Fitting an antibody Fv to a PqqD family protein

How can an antibody cover a surface where greasy side chains lie among charged ones, and helices meet the polar backbone of a strand? Burying nonpolar atoms is favorable, but a polar group stripped of water needs a new partner. This is the problem posed by a site on a PqqD family protein from unclassified Acidobacteriota.

The target sequence is: MKVSTLYCRCESIETAPLQDETILFDPERKKFCVLNRTASFIWNQLAIPTTVESLAAKVCESFSGVCMESALSDADHTIQEMLTLNFVGSQPD

The starting heavy and light variable domains are: VH: QVQLQQSGAELVRAGSSVKMSCKASGYTFTSSNMNWVKQRPGQGLEWIGYINPKTGGTSYNEKFKGKTTLTVDRSSSTAYMQLRSLTSEDAAVYFCARNIDRGIKTNLPVLGSWGQGTTLTVSS VL: DIQMTQTTSSLSASLGDRVTISCRASQDVDGLLNWYQQKPDGTVKLLIYYANLLESGVPSRFSGSGSGTDYSLTISNLEHEDIATYFCQQVYGDPPTFGGGTKLEIK

Predicted starting complex, target first:
Amino acid sequence: MKVSTLYCRCESIETAPLQDETILFDPERKKFCVLNRTASFIWNQLAIPTTVESLAAKVCESFSGVCMESALSDADHTIQEMLTLNFVGSQPD
Amino acid sequence: QVQLQQSGAELVRAGSSVKMSCKASGYTFTSSNMNWVKQRPGQGLEWIGYINPKTGGTSYNEKFKGKTTLTVDRSSSTAYMQLRSLTSEDAAVYFCARNIDRGIKTNLPVLGSWGQGTTLTVSS
Amino acid sequence: DIQMTQTTSSLSASLGDRVTISCRASQDVDGLLNWYQQKPDGTVKLLIYYANLLESGVPSRFSGSGSGTDYSLTISNLEHEDIATYFCQQVYGDPPTFGGGTKLEIK
């Protein structure tokens, strides 16, 4: 696995805010989800191609009480879920 | 600790109805869909449907529409499943199971926590 | 309905072994496939979701792989507590459907 894999949200996915959460909708698959506050933050960062390491660093900076090791694990897990749900795509370095 | 405590075993006459319960604790009851699953020996597992405990909205496997009704009582954090017009085909173990509750919530029935099951026997 | 097939209904293996359980879907399920463990006492828990994501609290000796129509659950270093029946489940189509299960016994 390449450490510098870039992830970016898919343009076809529609978004709508819901207080401090975000609703994502895939019109092709007719599936949607609700992102909590942290997942919404990660989703917002994915507007441009981004690495898991950069996401984790931003989570540490923005959420108190989160260490880098925990943030890496959480960001990676969130990204893998978004990949499987086809909300995010990847590109090799 | 998430716990789903289901009501006890039932022996019920064919043609009648039964209502079983699933009491949730250890999490916010309204944050996750509650699903129901049927298990018969030799038939495997069958997804019956879910209820969204916040809205009361339901989704049913077409096979179980007309057979089942899913409801909730938010004040007691309890989900219910009613089966009507019982036949021998309804004899099974029934599980309640809640969706995983993550930072990304979907209606996809990824069943993170399961009750212990309620055994239903149908007499003629 | 999407049919899920676990062709091996029963497996026998030794403590410490590495075991792979297969699950095949009648159509592409796009990685939306989960694995469950049902113990002999009837209790069920989620092991793996979305093909390869390990559920919290599940030992790392469990892993999932696969894509499209073909998926696998691998259990390394078998322990007595792994005696159970393992079910796959797709959540791509409506309704979600389960495989028939693979019963694992340790000799």
């Amino acid at each position: 696995m390449k450490v510098s894999t870039l992830y970016c949200r898919c343009e076809s996915i529609e978004t709508a805010p819901l207080q401090d959460e975000t609703i994502l909708f895939d019109p092709e698959r007719k599936k949607f989800c609700v992102l909590n506050r942290t997942a919404s933050f990660i989703w917002n960062q994915l507007a441009i191609p981004t690495t898991v390491e950069s996401l984790a660093a931003k989570v540490c900076e923005s959420f108190s009480g989160v260490c880098m090791e925990s943030a890496l694990s959480d960001a990676d897990h969130t990204i893998q879920e978004m990949l499987t749900l086809n909300f995010v795509g990847s590109q090799p370095d | 600790q998430v716990q789903l405590q289901q009501s006890g075993a039932e022996l019920v006459r064919a043609g009648s109805s039964v209502k079983m319960s699933c009491k949730a604790s250890g999490y916010t009851f309204t944050s996750s869909n509650m699903n129901w699953v049927k298990q018969r020996p030799g038939q495997g597992l069958e997804w019956i449907g879910y209820i969204n405990p916040k809205t009361g909205g339901t989704s049913y496997n077409e096979k179980f529409k007309g057979k089942t009704t899913l409801t909730v009582d938010r004040s007691s954090s309890t989900a219910y499943m009613q089966l009507r017009s019982l036949t021998s085909e309804d004899a099974a173990v029934y599980f309640c199971a809640r969706n995983i509750d993550r930072g990304i919530k979907t209606n996809l029935p990824v069943l993170g926590s399961w009750g212990q099951g309620t055994t239903l026997t149908v007499s003629s | 309905d999407i049919q899920m097939t676990q062709t091996t209904s029963s497996l026998s293996a030794s403590l410490g072994d590495r075991v792979t359980i297969s699950c095949r879907a009648s159509q592409d399920v796009d990685g939306l496939l989960n694995w469950y463990q049902q113990k002999p006492d009837g209790t069920v828990k989620l092991l793996i979701y979305y093909a390869n994501l390990l559920e919290s609290g599940v030992p790392s000796r469990f892993s999932g792989s696969g894509s499209g129509t073909d998926y696998s659950l691998t259990i390394s270093n078998l322990e007595h507590e792994d005696i159970a029946t393992y079910f796959c489940q797709q959540v791509y189509g409506d309704p979600p459907t389960f495989g028939g299960g693979t019963k694992l016994e340790i000799k």

All structures and binding effects described here are computed, not measured. Residues are numbered sequentially along each chain rather than by an antibody scheme. Binder residues are marked heavy or light, and each mutant is compared with the parent sequence, the best design so far.

At the outset, heavy Gly103 and Lys105 in CDR-H3 form backbone hydrogen bonds with the backbone of target Asn36 and Val34, respectively. Light Tyr49 hydrogen bonds to target His77 and Glu81.

Light Leu32 grazes target Thr84 and Leu85, while light Tyr50 rests against both and against Glu81. What follows from changing light leucine 32 to phenylalanine and light tyrosine 50 to tryptophan? The modelled interface deteriorates sharply, and the antibody can no longer be placed reliably. Enlarging neighbors on the same helix may crowd it, though neither substitution can be blamed alone.

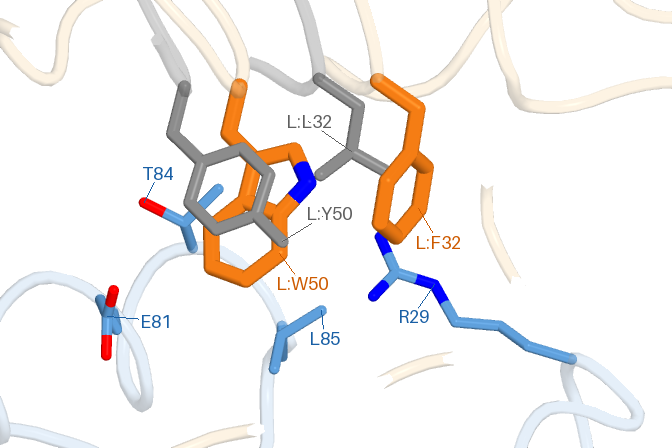
Light leucine 32 to phenylalanine and tyrosine 50 to tryptophan, with old side chains gray, new ones orange, and target Arg29, Glu81, Thr84 and Leu85 blue. Each close-up shows one of several predicted models, with close polar atoms joined by dashes; the text follows the consensus of the predictions, so the two can differ.

Heavy Leu108 lies against target Lys31, and light Leu53 against target Gln80 and Glu81. How does heavy leucine 108 to valine fare alongside light leucine 53 to histidine? There is a large deterioration in the modelled interface. The antibody shifts, the valine finds no lasting contact, and the histidine sits against target His77. Either lost leucine may have helped hold the original orientation.

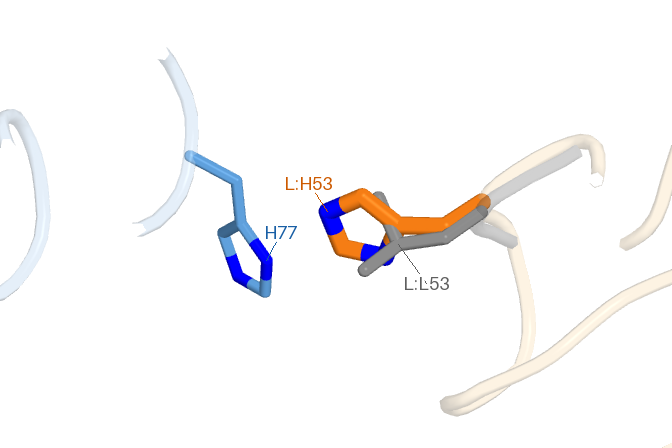
Light leucine 53 to histidine near target His77, with the old binder laid onto the new pose.

Heavy Ile104 nestles among target Cys33, Leu35, Glu81 and Met82, and light Tyr50 still covers target Glu81, Thr84 and Leu85. What about heavy isoleucine 104 to tyrosine with light tyrosine 50 to phenylalanine? The modelled interface deteriorates severely, leaving no dependable arrangement of the complex. A bulky phenol may not fit the largely nonpolar patch between strand and helix, but the hydroxyl removed from the light chain could also matter.

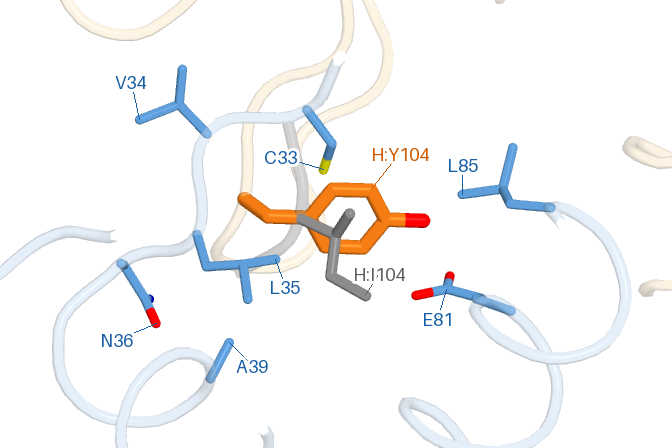
Heavy isoleucine 104 to tyrosine among target Cys33, Leu35, Glu81 and Leu85.

Light Glu55, in CDR-L2, has no persistent contact with the target. What does light glutamate 55 to aspartate do? The modelled interface deteriorates. The shorter acid is likewise out of steady contact, so the contacts do not explain the result.

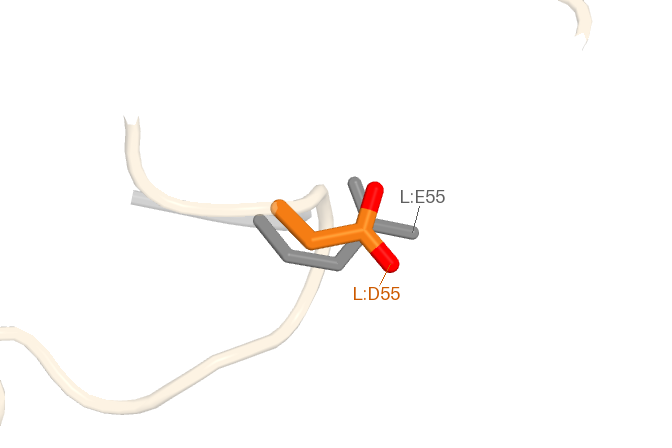
Light glutamate 55 to aspartate, with no target residue close enough to draw.

Heavy Thr106 brushes target Phe32, Cys33 and Leu85, while light Leu53 leans on target Gln80 and Glu81. What comes of heavy threonine 106 to isoleucine plus light leucine 53 to isoleucine? The modelled interface deteriorates greatly, and the binding geometry becomes uncertain. One substitution replaces a hydroxyl with extra hydrocarbon and the other moves a branch toward the backbone, so either might spoil a close fit.

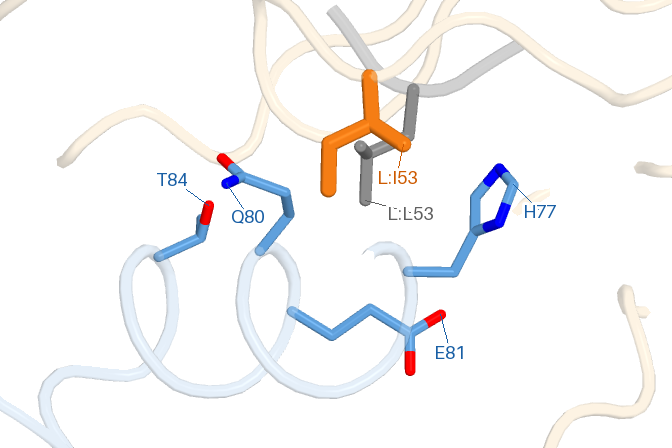
Light leucine 53 to isoleucine beside target His77, Gln80, Glu81 and Thr84.

With heavy Ile104 against target Cys33, Leu35, Glu81 and Met82, what is the effect of heavy isoleucine 104 to valine? The modelled interface improves, and this mutant becomes the parent sequence. Valine keeps the nonpolar partners Cys33, Leu35 and Met82 but lets go of Glu81, while heavy Thr106 settles onto target Leu85. Trimming a carbon probably lets the loop seat more comfortably.

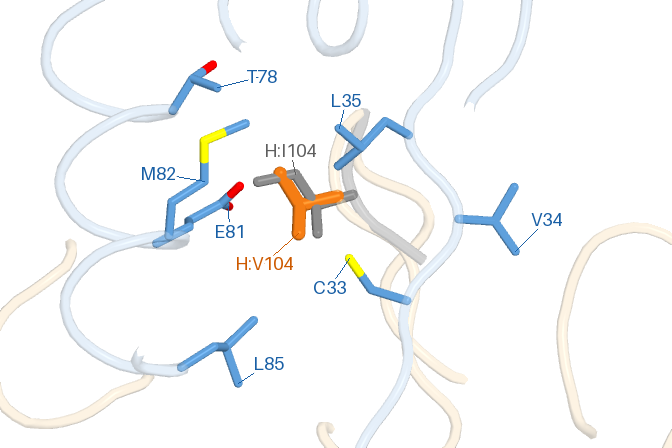
Heavy isoleucine 104 to valine among target Cys33, Leu35, Glu81, Met82 and Leu85.

Heavy Thr106 now presses against target Cys33 and Leu85, whereas heavy Ile100 has no stable target contact. How do heavy isoleucine 100 to leucine and heavy threonine 106 to serine perform together? The modelled interface deteriorates steeply. The serine retains Leu85 but loses Cys33, and the leucine gains no steady partner. Threonine's methyl group may fill useful space, although the other substitution could alter the loop from within.

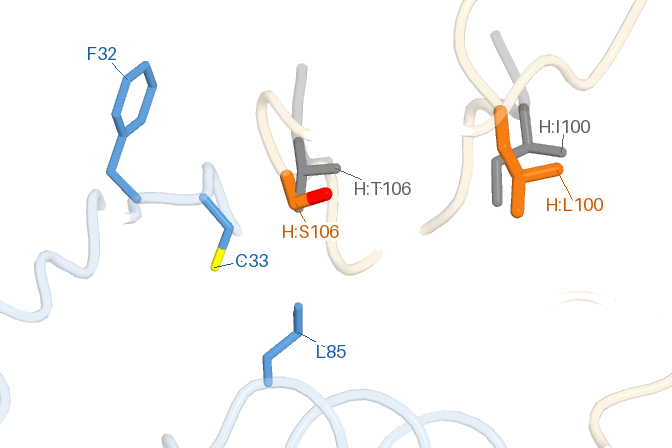
Heavy threonine 106 to serine and isoleucine 100 to leucine, with target Phe32, Cys33 and Leu85.

In this parent sequence, light Leu53 spans target His77, Gln80 and Glu81. What happens with light leucine 53 to asparagine? A large deterioration of the modelled interface follows. Asparagine only skims target Gln80, Glu81 and Thr84, heavy Thr106 loses its hold on target Leu85, and light Tyr49 loses its hydrogen bond to target His77. These helix residues have polar tips, but their carbon stems seem to favor leucine's hydrophobic cover.

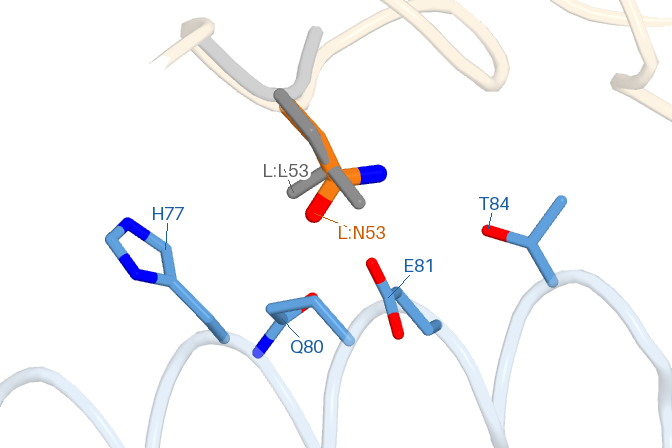
Light leucine 53 to asparagine beside target His77, Gln80, Glu81 and Thr84.

Heavy Leu108 now makes only glancing contact with target Leu85. Where does heavy leucine 108 to histidine lead? The modelled interface deteriorates sharply. Histidine just reaches target Lys31, and although light Asp30 gains a salt bridge to that lysine, light Tyr50 comes away from target Glu81. The leucine may matter by positioning its neighbors.

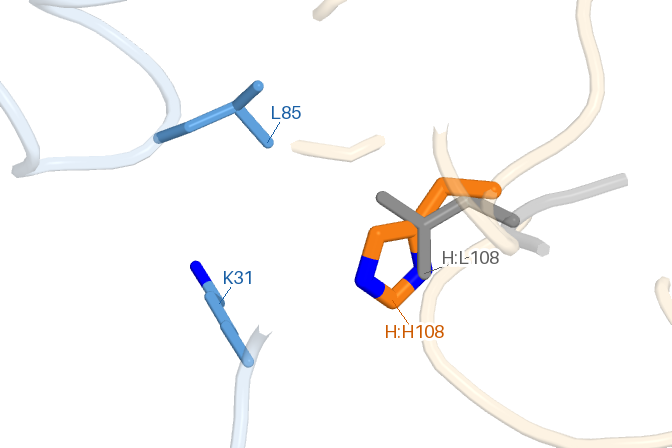
Heavy leucine 108 to histidine near target Lys31 and Leu85.

Heavy Ser32, in CDR-H1, has no regular target contact, and light Asp30, in CDR-L1, hydrogen bonds to target Asn86. What results from heavy serine 32 to leucine with light aspartate 30 to glutamate? The modelled interface improves, and both substitutions join heavy Val104 in the parent sequence. The leucine makes no lasting contact, and the glutamate merely brushes target Arg29, Thr84 and Asn86. Elsewhere, heavy Arg102 gains a hydrogen bond to target Thr78, and the light Leu54 backbone gains one to target His77. The benefit appears indirect and cannot be assigned to either substitution.

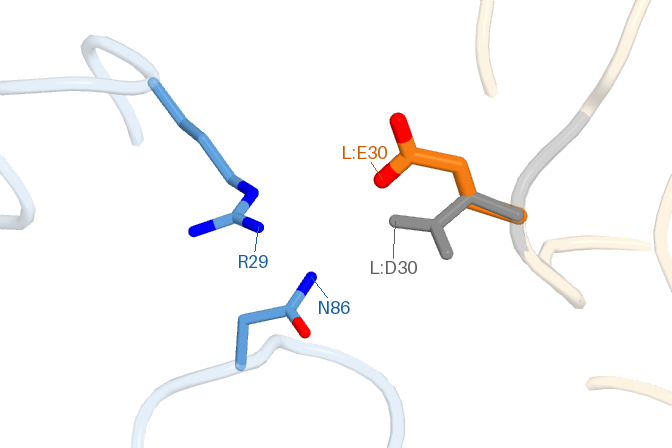
Light aspartate 30 to glutamate near target Arg29 and Asn86.

Heavy Gly103 pairs backbone to backbone with target Asn36. What does a side chain bring here, in heavy glycine 103 to leucine? The modelled interface deteriorates. Leucine keeps the bond and adds packing against Asn36, but heavy Arg102 loses its bond to target Thr78, and target His77 loses its packing with light Tyr49 and its bond to light Leu54. The added bulk probably nudges the antibody off the helix.

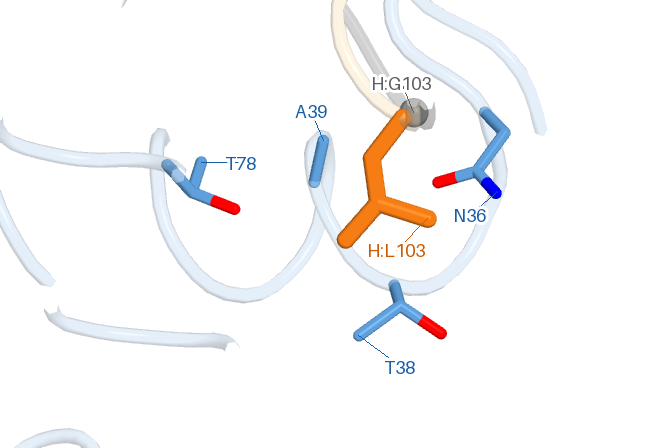
Heavy glycine 103 to leucine among target Asn36, Thr38, Ala39 and Thr78.

Heavy Arg102 forms salt bridges with target Asp74 and Glu81 and hydrogen bonds to Thr78, while the light Leu54 backbone bonds to target His77. How does the complex respond to heavy arginine 102 to proline and light leucine 54 to lysine? Its modelled interface deteriorates. Proline only grazes target Asn36 and Glu81, and lysine scarcely meets His77. Heavy Val104 gains a backbone hydrogen bond to Glu81 and packing against Glu81 and Leu85. These gains probably cannot replace the charge pairing, though the lysine may share responsibility.

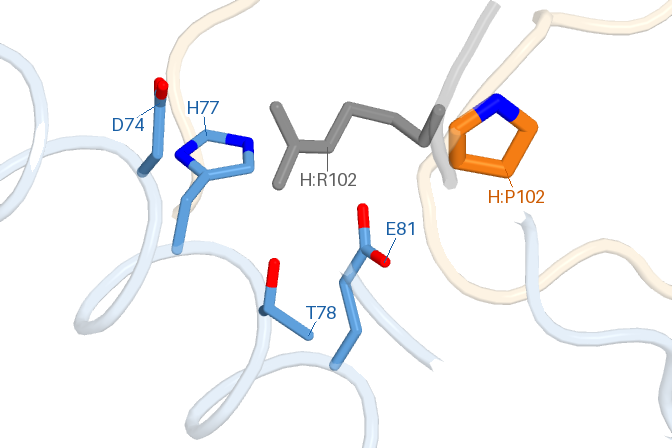
Heavy arginine 102 to proline beside target Asp74, His77, Thr78 and Glu81.

Heavy Gly103 holds the backbone of target Asn36, and light Leu32 now rests on target Thr84. What of heavy glycine 103 to tyrosine combined with light leucine 32 to methionine? The modelled interface deteriorates. Tyrosine keeps the backbone pairing, spreads over target Thr38, Asp74, His77, Thr78 and Glu81, and hydrogen bonds to Asp74 and, through its backbone, Glu81. Methionine adds target Leu85, and heavy Val104 gains contact with Glu81 and Leu85. However, heavy Arg102 loses Thr78 and Glu81. As with leucine at heavy position 103, displacing existing interactions may cost more than the new ones return, though methionine's share is unknown.

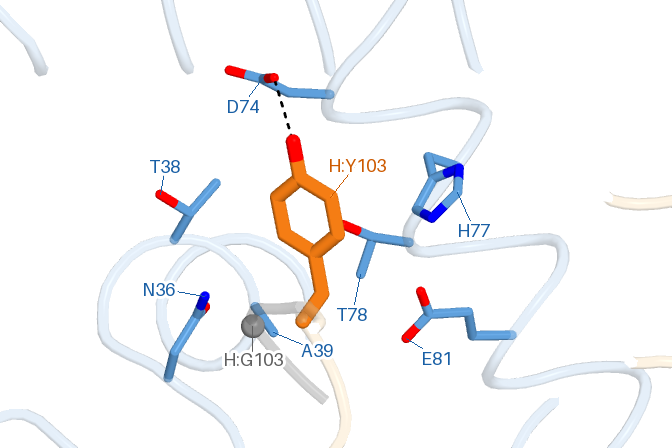
Heavy glycine 103 to tyrosine among target Asn36, Thr38, Asp74, His77, Thr78 and Glu81.

Light Tyr49, a framework residue, lies against target His77 and Glu81 and hydrogen bonds to the latter. How does light tyrosine 49 to leucine turn out? Deterioration of the modelled interface is the result. Leucine hardly reaches either partner, and the light Leu54 backbone bond to His77 disappears. The ring's reach and its hydroxyl both plausibly contribute.

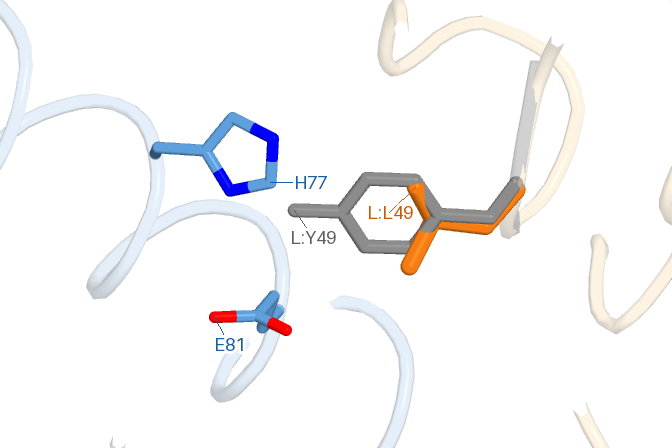
Light tyrosine 49 to leucine beside target His77 and Glu81.

In the current parent sequence, heavy Thr106 is in faint contact with target Phe32, Cys33 and Leu85. What does heavy threonine 106 to leucine produce? The modelled interface deteriorates greatly. Leucine sits against Cys33 and Leu85, but light Tyr49 no longer rests on target His77. A larger side chain here may act as a wedge, which would also fit the earlier mutant carrying isoleucine.

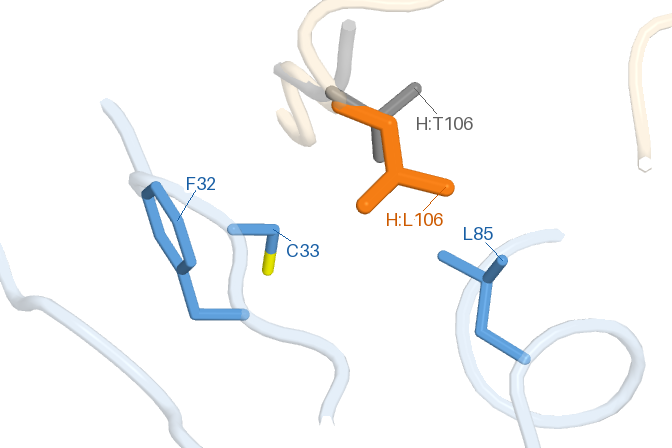
Heavy threonine 106 to leucine near target Phe32, Cys33 and Leu85.

The best design overall carries heavy serine 32 to leucine, heavy isoleucine 104 to valine and light aspartate 30 to glutamate. Its modelled interface is greatly improved over the start and is predicted with confidence.

Its sequence is: VH: QVQLQQSGAELVRAGSSVKMSCKASGYTFTSLNMNWVKQRPGQGLEWIGYINPKTGGTSYNEKFKGKTTLTVDRSSSTAYMQLRSLTSEDAAVYFCARNIDRGVKTNLPVLGSWGQGTTLTVSS VL: DIQMTQTTSSLSASLGDRVTISCRASQDVEGLLNWYQQKPDGTVKLLIYYANLLESGVPSRFSGSGSGTDYSLTISNLEHEDIATYFCQQVYGDPPTFGGGTKLEIK

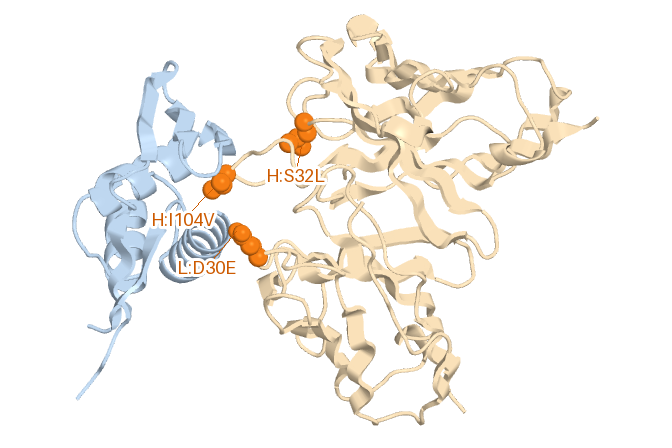
The whole final complex, with the target pale blue, the binder pale orange, and side chains that differ from the start as orange spheres.

What, then, does this target want? The predictions favor a CDR-H3 that pairs its backbone with target Asn36 and Val34 through heavy Gly103 and Lys105. Between them, a compact hydrophobic valine at heavy 104 covers target Cys33, Leu35 and Met82, while positively charged heavy Arg102 meets target Asp74, Thr78 and Glu81. Along the helix from target His77 to Leu85, they favor the aromatic rings of light Tyr49 and Tyr50, the hydrocarbon of light Leu53 and Leu32, and a backbone hydrogen bond from light Leu54. Heavy Leu32 and light Glu30 are supported only as a pair.

The predictions disfavor added bulk at heavy 103 and 106, a small polar residue at light 53, and loss of the phenol at light 49. They also favor retaining heavy Leu108 and light Glu55, although these make little or no direct contact. Extra local contact is not expected to strengthen binding when it loosens the existing hold on target His77, Thr78 and Glu81.